# Substitutions at a nanobody's interface with a DUF1330 protein

The target is a DUF1330 domain-containing protein: MENQSPAKGYLIATFTIHDQATFQKYVEAGGHLAAKFNGKVILFDANPKIVEGKSEAIIALMEFATASDAERFYNSPEYTAARQFRISATTSTIILAEGLAQ

The starting nanobody, numbered sequentially along its chain, is: EVQLVESGGGVVQPGGSLRLSCVASRILSDRNTLAWYRQTPGNQRDWLATIIPGSLTLYADSVKGRFTVSRDNAKNTVYLQMNSLRPEDTALYYCRDNSYNYWGQGTLVTVSS

Here is the predicted structure of the unmutated complex.
Amino acid sequence: MENQSPAKGYLIATFTIHDQATFQKYVEAGGHLAAKFNGKVILFDANPKIVEGKSEAIIALMEFATASDAERFYNSPEYTAARQFRISATTSTIILAEGLAQ
Amino acid sequence: EVQLVESGGGVVQPGGSLRLSCVASRILSDRNTLAWYRQTPGNQRDWLATIIPGSLTLYADSVKGRFTVSRDNAKNTVYLQMNSLRPEDTALYYCRDNSYNYWGQGTLVTVSS
């Protein structure tokens, strides 16, 4: 093979919102940040069908050009400040993962 | 660039209804998060309602039960249905693309007794 594409980075989220006004502050502070790190939301389902096991009410998936981009996003000063609103407003699980080699 | 155009404002009596529209000229990859705000002279813009991908909606306490946000993705349009309007709802109403921090020009709603 001439080249392999770099493996993508992913942020996988499940969450339930308890405080809508505070969650809106998270949206305002952080809603534009993923694009700065070559990321985009590729799945957002506010009413997923849970077929086995437990999950929070909402599922979201962000895809980044690389796993390093996802880590830089999550650890950036801007997102670190913004995520305090999300942590306060939700019960959530956030996972960073690397995709398979392309 | 995304351009946002609000419309549907006007003069209405208390207890009345209006539906505002926010039309986007182009869609960028994560523009699906849109929000409605309003502003009176000398004050900050107040957040009212947000629609997020997957049709998740959020509302400020001041408008819950009276206002409904919705969208028609085929038309690149987000709506704000405003019911049971009160004189304090008089304001300039804006839509905003929170994903890229774009604002519309605003549409005026006047609720006069």
């Amino acid at each position: 093979m001439e080249n392999q594409s770099p493996a993508k980075g992913y942020l996988i989220a499940t969450f339930t919102i308890h405080d809508q006004a505070t969650f809106q502050k998270y949206v305002e502070a952080g809603g534009h940040l993923a694009a700065k790190f070559n990321g985009k939301v590729i799945l957002f389902d506010a009413n997923p069908k849970i077929v086995e096991g437990k999950s929070e009410a909402i599922i979201a998936l962000m895809e980044f050009a690389t796993a390093s981009d996802a880590e830089r996003f999550y650890n950036s000063p801007e997102y670190t400040a913004a995520r305090q609103f999300r942590i306060s407003a939700t019960t959530s699980t956030i996972i960073l993962a690397e995709g398979l080699a392309q | 660039e995304v351009q946002l155009v609000e419309s549907g404002g006007g003069v209405v009596q208390p207890g009345g209804s209006l539906r505002l529209s926010c039309v986007a000229s182009r869609i960028l990859s994560d523009r699906n998060t849109l929000a409605w705000y309003r502003q009176t002279p000398g004050n900050q813009r107040d957040w009212l309602a947000t629609i997020i991908p997957g049709s998740l909606t959020l509302y400020a306490d001041s408008v819950k039960g009276r206002f409904t946000v919705s969208r028609d993705n085929a038309k690149n349009t987000v709506y704000l249905q405003m019911n049971s309007l009160r004189p304090e709802d008089t304001a300039l109403y804006y839509c905003r693309d929170n994903s890229y921090n774009y604002w519309g020009q605003g549409t005026l709603v006047t609720v006069s007794s």

Every structure and outcome here comes from computation, and none reflects a measured affinity.

## CDR2 and the target surface from Q20 to F44

In this model, T57S/L58R appears to leave the binder far worse at binding the target. In the starting design, our template, CDR2 residue L58 rests against target Q20, F23 and Q24, while binder T57 only grazes Q20. The mutant cannot be placed reliably on the target. Putting a charge against a phenylalanine-containing patch is a plausible cause, though the two substitutions are not tested apart. The template stays.

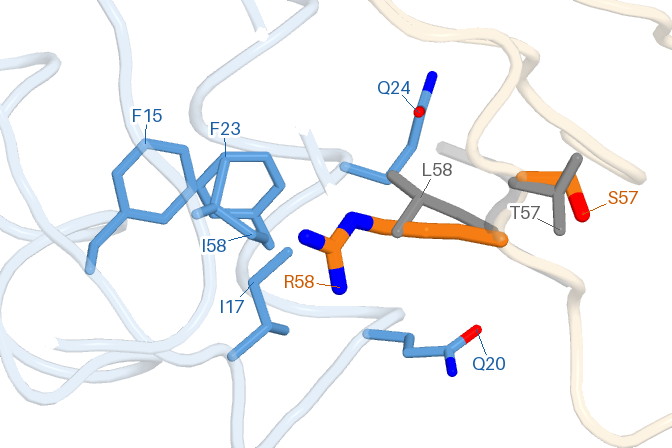
Binder T57S/L58R near target Q20, F23 and Q24, with old side chains in gray, new ones in orange and target residues in blue. Only one of the repeated predictions is pictured each time, with dashes for its possible hydrogen bonds; only those that persist from model to model count as bonds in the text.

The binder bearing G54L is predicted to engage the target far less tightly than the template does. This CDR2 glycine lightly touches target F44 and A46, and with leucine there the model finds no convincing complex. The site may lack room for a large side chain, or the loop may need a backbone shape that leucine disfavors. Glycine is retained.

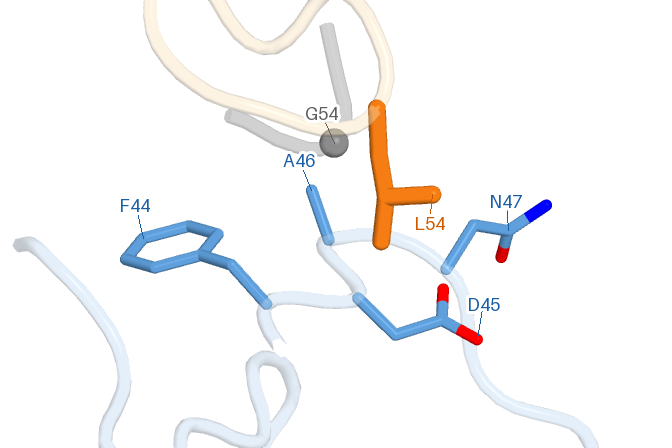
Binder G54L beside target F44, D45 and A46.

Consider L56Y, which tends to improve modelled binding. The CDR2 leucine lies against target F44, A46 and I58, whereas tyrosine lies against I17, A46 and I58. Its longer, flat side chain probably covers this nonpolar patch better by reaching the strand residue I17. As the only substitution, L56Y accounts for the gain, and this mutant becomes the template.

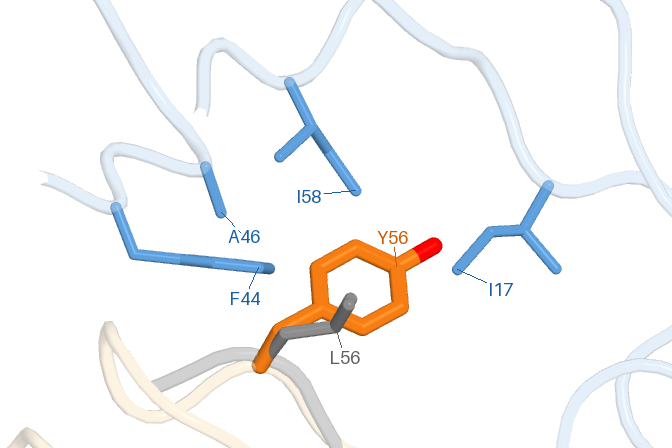
Binder L56Y among target I17, F44, A46 and I58.

With P53V/L58N, predicted binding weakens sharply. In the template's CDR2, P53 sits on target F44, and L58 on the target helix bearing Q20, F23 and Q24. The mutant has no dependable bound arrangement. Valine removes proline's constraint on the backbone, and asparagine puts a polar amide in place of a hydrocarbon surface. Either could be responsible, and neither is kept.

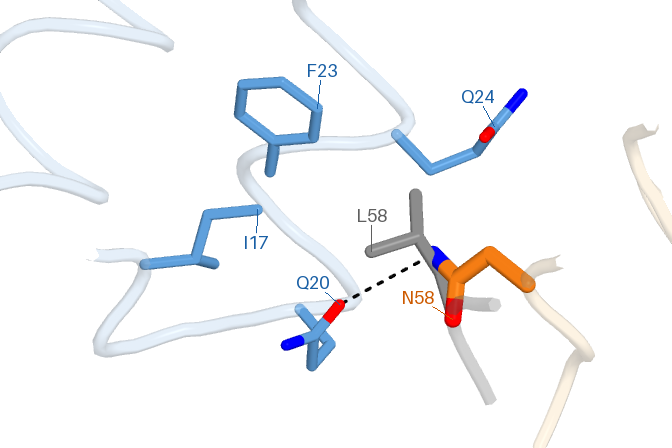
Binder L58N facing target Q20, F23 and Q24.

I52P appears, in this model, to make the nanobody a much poorer binder. CDR2 residue I52 contacts target F44 in the template, but the mutant's position on the target is uncertain. Proline has less reach than isoleucine and no backbone NH, and directly before binder P53 it may force the loop into an unsuitable shape. The template is unchanged.

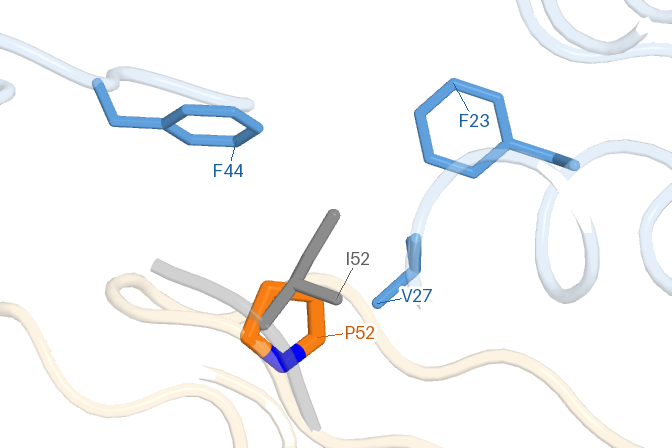
Binder I52P near target F23, V27 and F44.

## Across the binder's three loops

The mutant carrying T50Q/P53N/S99T is expected to hold the target much more loosely than the template does. Before the change, T50 in CDR2 hydrogen-bonds to target Q24, binder P53 meets target F44, and S99 in CDR3 brushes target H32. Afterward, no trustworthy complex emerges. A longer glutamine could misplace the hydrogen bond, and asparagine could suit the aromatic ring poorly, but these effects cannot be separated. All three substitutions are dropped.

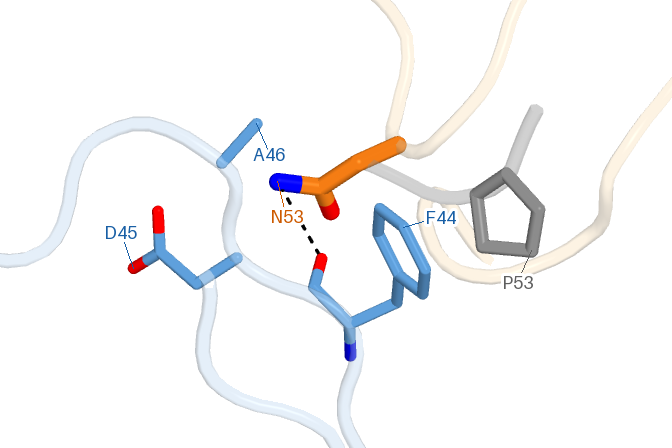
Binder P53N beside target F44, D45 and A46.

Take T33D/N101L, which worsens computed binding greatly. T33 in CDR1 only skims target V27, and N101 in CDR3 has no persistent target contact, yet the model cannot settle on a placement for the mutant. The contacts do not explain so large a loss. A charge near the nonpolar valine or a change in loop shape might contribute. The pair is discarded.

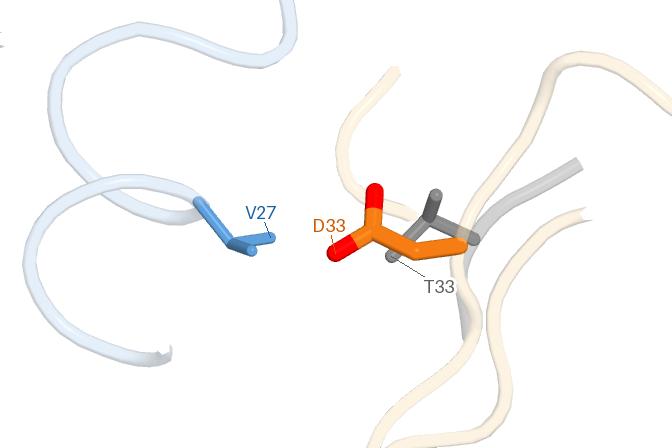
Binder T33D next to target V27.

With L58H/Y59S/N101Y, binding is predicted to fall steeply. The template's L58 leans on target Q20, F23 and Q24, its CDR2 neighbor Y59 hydrogen-bonds through the backbone to Q20, and its N101 makes no lasting contact. The mutant's contacts cannot be assigned with confidence. Serine still has the backbone needed for that bond, so the more polar histidine at 58 is a reasonable suspect, though unproven. The template stands.

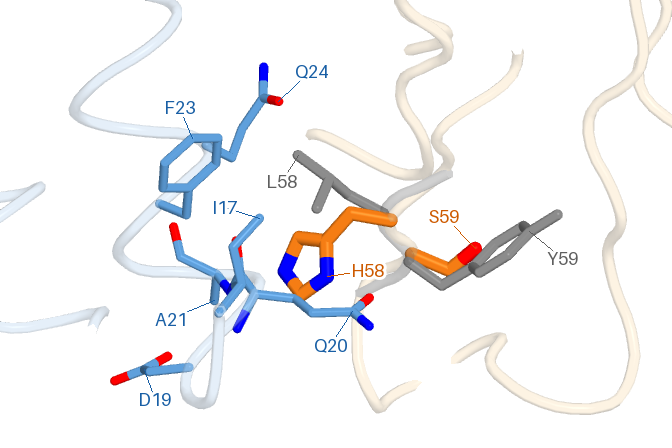
Binder L58H/Y59S alongside target Q20, F23 and Q24.

In this model, G54W/T57S seems to leave the binder far less able to bind. Both CDR2 positions touch the target only lightly in the template, G54 at target F44 and T57 at target Q20, and the mutant yields no reliable complex. Together with G54L, this suggests that position 54 cannot take bulk, although T57S may also contribute. Neither substitution is carried forward.

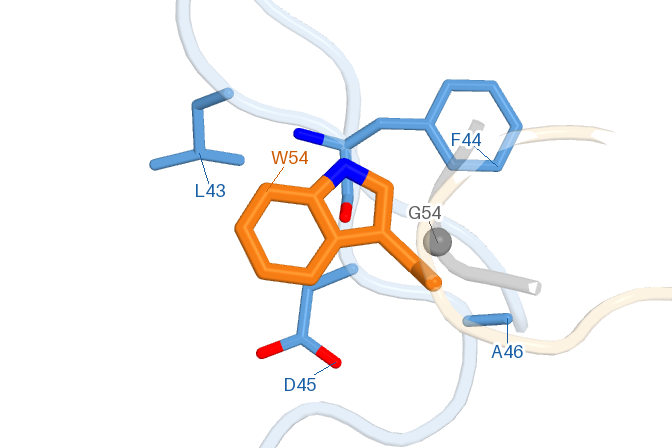
Binder G54W near target L43, F44, D45 and A46.

The binder bearing P53L engages the target far less tightly than the template in the prediction. Leucine still contacts target F44, as proline does, and the losses appear elsewhere. Binder framework residue W47 gives up its hydrogen bond to target Q24, and binder L58 comes away from target F23. The larger, less constrained residue probably shifts how the nanobody sits, so a preserved local contact is no guarantee of a preserved interface. Proline stays.

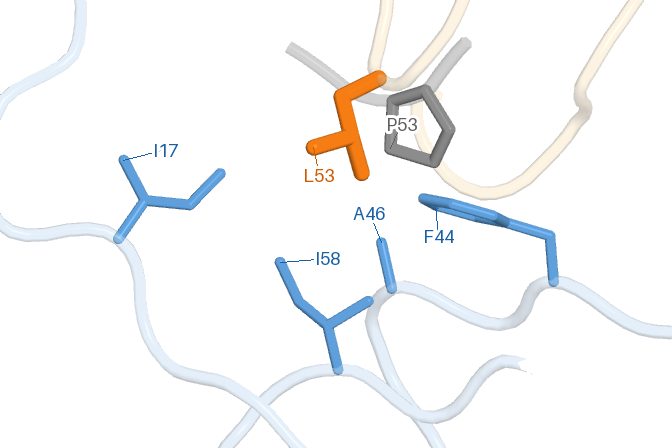
Binder P53L with target I17, F44, A46 and I58.

Consider Y56R/Y59N, which is expected to worsen binding severely. The template's Y56 covers target I17, A46 and I58, and its Y59 backbone bonds to target Q20. No credible bound structure is found for the mutant. Arginine's charged tip seems a poor match for the nonpolar patch that accepts leucine and favors tyrosine, though Y59N may share the blame. The pair is set aside.

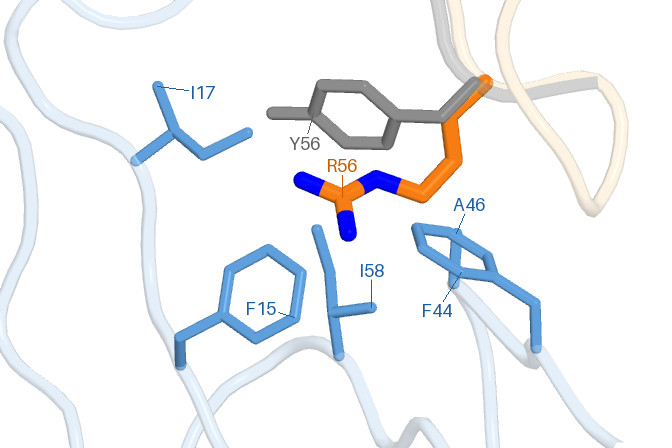
Binder Y56R among target I17, F44, A46 and I58.

## The target helix at V27 and the neighboring strand

With N98L/S99D, predicted binding improves. In CDR3, N98 makes only glancing contact with target Q24, V27, E28 and G31, whereas L98 settles against E28. Binder position 99 remains peripheral, with serine grazing target H32 and aspartate grazing G31 and H32. Leucine can lie along the hydrocarbon portion of a glutamate, which may explain the gain, but its effect is not isolated. Both substitutions enter the template.

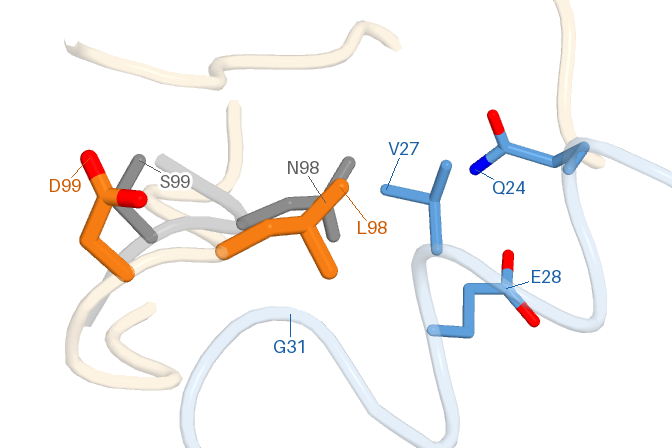
Binder N98L/S99D along target Q24, V27, E28 and G31.

In this model, R31A/I52L/G54A appears to leave the binder better at binding the target. In CDR1, R31 presses against target V41 and hydrogen-bonds to its backbone, while A31 hardly reaches it. In CDR2, position 52 moves from target F44 to V27, and A54 now packs against F44, which glycine only brushed. Elsewhere, binder framework residue Y37 gains packing against target E28, and binder L98 against V27.

The closer nonpolar fit seems to outweigh the lost hydrogen bond, although no single substitution can be credited. Alanine's methyl group is apparently small enough for a site where leucine and tryptophan fare badly. This mutant is the new template.

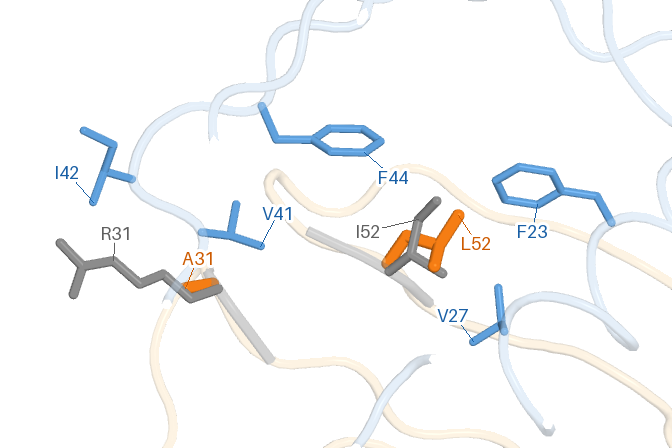
Binder R31A/I52L near target V27, V41 and F44.

The mutant carrying A35I/P53S/Y59F is predicted to bind less tightly than the template. In CDR1, A35 skims target Q24, and I35 skims E28 as well. Binder S53 keeps the contact with target F44, and binder F59 keeps the backbone bond to target Q20. However, binder Y37 loses its hydrogen bond to target Q24, and binder L98 trades target E28 for G31. Extra bulk at 35 or a looser loop at 53 may shift the binder along the helix. The template is retained.

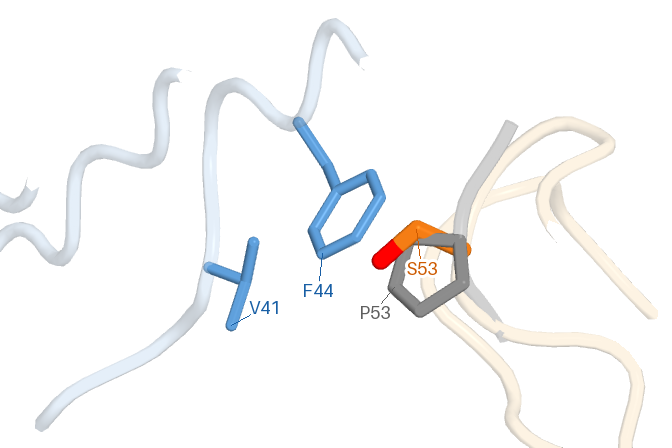
Binder P53S beside target V41 and F44.

## CDR2 and CDR3 along the helix from Q20 to E28

Take Y59T, which tends to leave modelled binding about where it is. Threonine makes the same backbone hydrogen bond to target Q20 as tyrosine, which probably explains why the ring is dispensable. This also hints that the earlier mutants involving position 59 suffer mainly from their other substitutions. With no clear gain, the template keeps tyrosine.

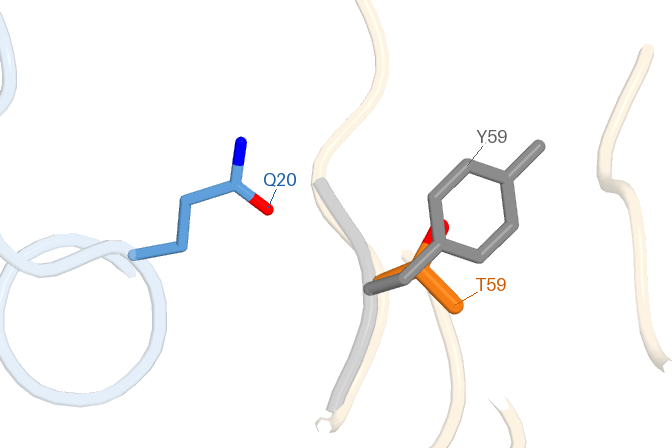
Binder Y59T next to target Q20.

With L98F, computed binding weakens. Phenylalanine contacts target V27 and E28 just as leucine does, but binder L52 loses its hold on V27. CDR2 and CDR3 converge on this valine, so a larger ring on one loop may displace the side chain from the other. Leucine remains.

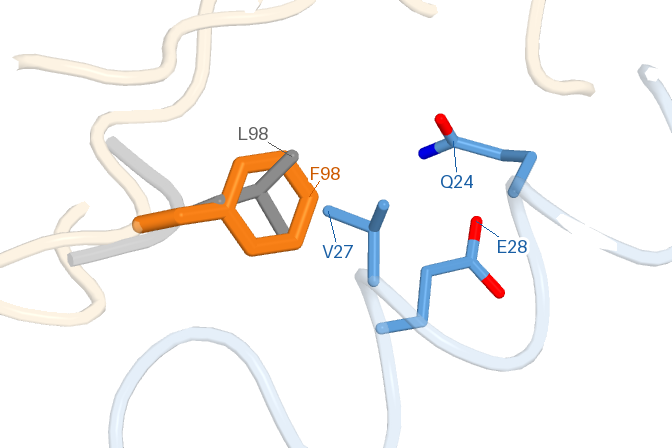
Binder L98F against target Q24, V27 and E28.

L52M/T57H/L98F appears, in this model, to make the binder worse at binding. Binder F98 again meets target V27 and E28, and binder H57, like threonine, only grazes target Q20. Methionine at 52 contacts target F23 and F44 instead of V27. Since L98F is unfavorable alone, it may account for the decline, and the accompanying substitutions do not rescue it. None is adopted.

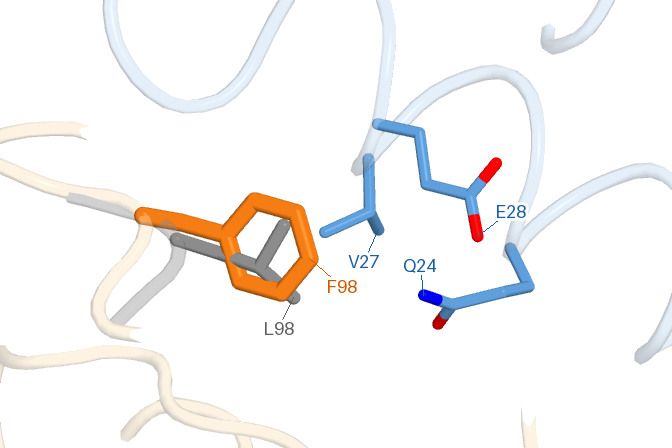
The binder's L98F substitution within L52M/T57H/L98F, near target Q24, V27 and E28.

The binder bearing L52F/L58V is expected to engage the target less tightly than the template does. Binder F52 keeps leucine's contact with target V27 and adds F23 and F44, but binder A54 loses its packing against F44. The shorter V58 retains target Q20 and no longer reaches F23. The new ring may simply take over surface that its neighbors already cover, or the shortened side chain at 58 may be the main cost. The template stays as it is.

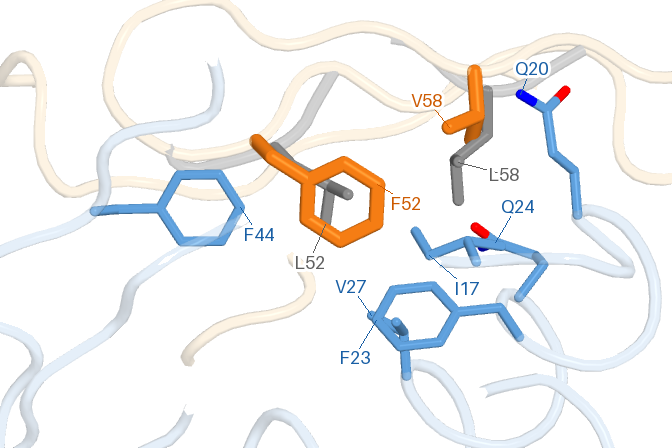
Binder L52F/L58V among target Q20, F23, V27 and F44.

## The interface as a whole

The best design overall carries R31A/I52L/G54A/L56Y/N98L/S99D. It is predicted to bind far better than the starting nanobody, and its interface is modelled with confidence.

Its sequence is: EVQLVESGGGVVQPGGSLRLSCVASRILSDANTLAWYRQTPGNQRDWLATILPASYTLYADSVKGRFTVSRDNAKNTVYLQMNSLRPEDTALYYCRDLDYNYWGQGTLVTVSS

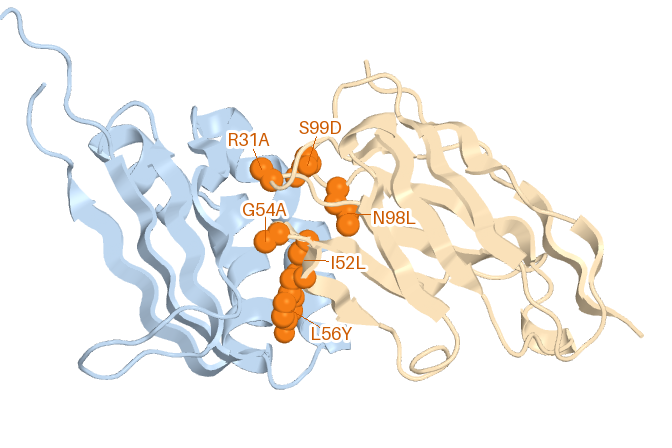
The whole final complex, with the target in pale blue, the binder in pale orange and the side chains that differ from the start as orange spheres.

Against this target, the predictions favor closely fitted nonpolar side chains spanning the helix and adjacent strands. On the helix, they favor leucine at binder position 58 against target Q20 and F23, at 52 against V27, and at 98 against V27 and E28. Over target F44, they favor a rigid proline at binder position 53 and a small alanine at 54. An aromatic tyrosine at 56 covers target I17, F44, A46 and I58. Of the retained substitutions, only L56Y is tested alone against the residue it replaces.

Hydrogen bonds complete the modelled interface and appear worth preserving. Binder Y37, W47 and T50 all bond to target Q24, and Y37 also bonds to target E28. Binder position 59 reaches target Q20 through its backbone and accepts either tyrosine or threonine.

The predictions disfavor proline at binder position 52, leucine at 53, bulk at 54 and phenylalanine at 98. With less certainty, because the evidence comes from combined substitutions, they also disfavor other replacements of P53, arginine at 56, and polar, charged or shorter residues at 58. Added bulk pays off at 56, while at the other packing positions the predictions favor side chains that fit without disturbing their neighbors.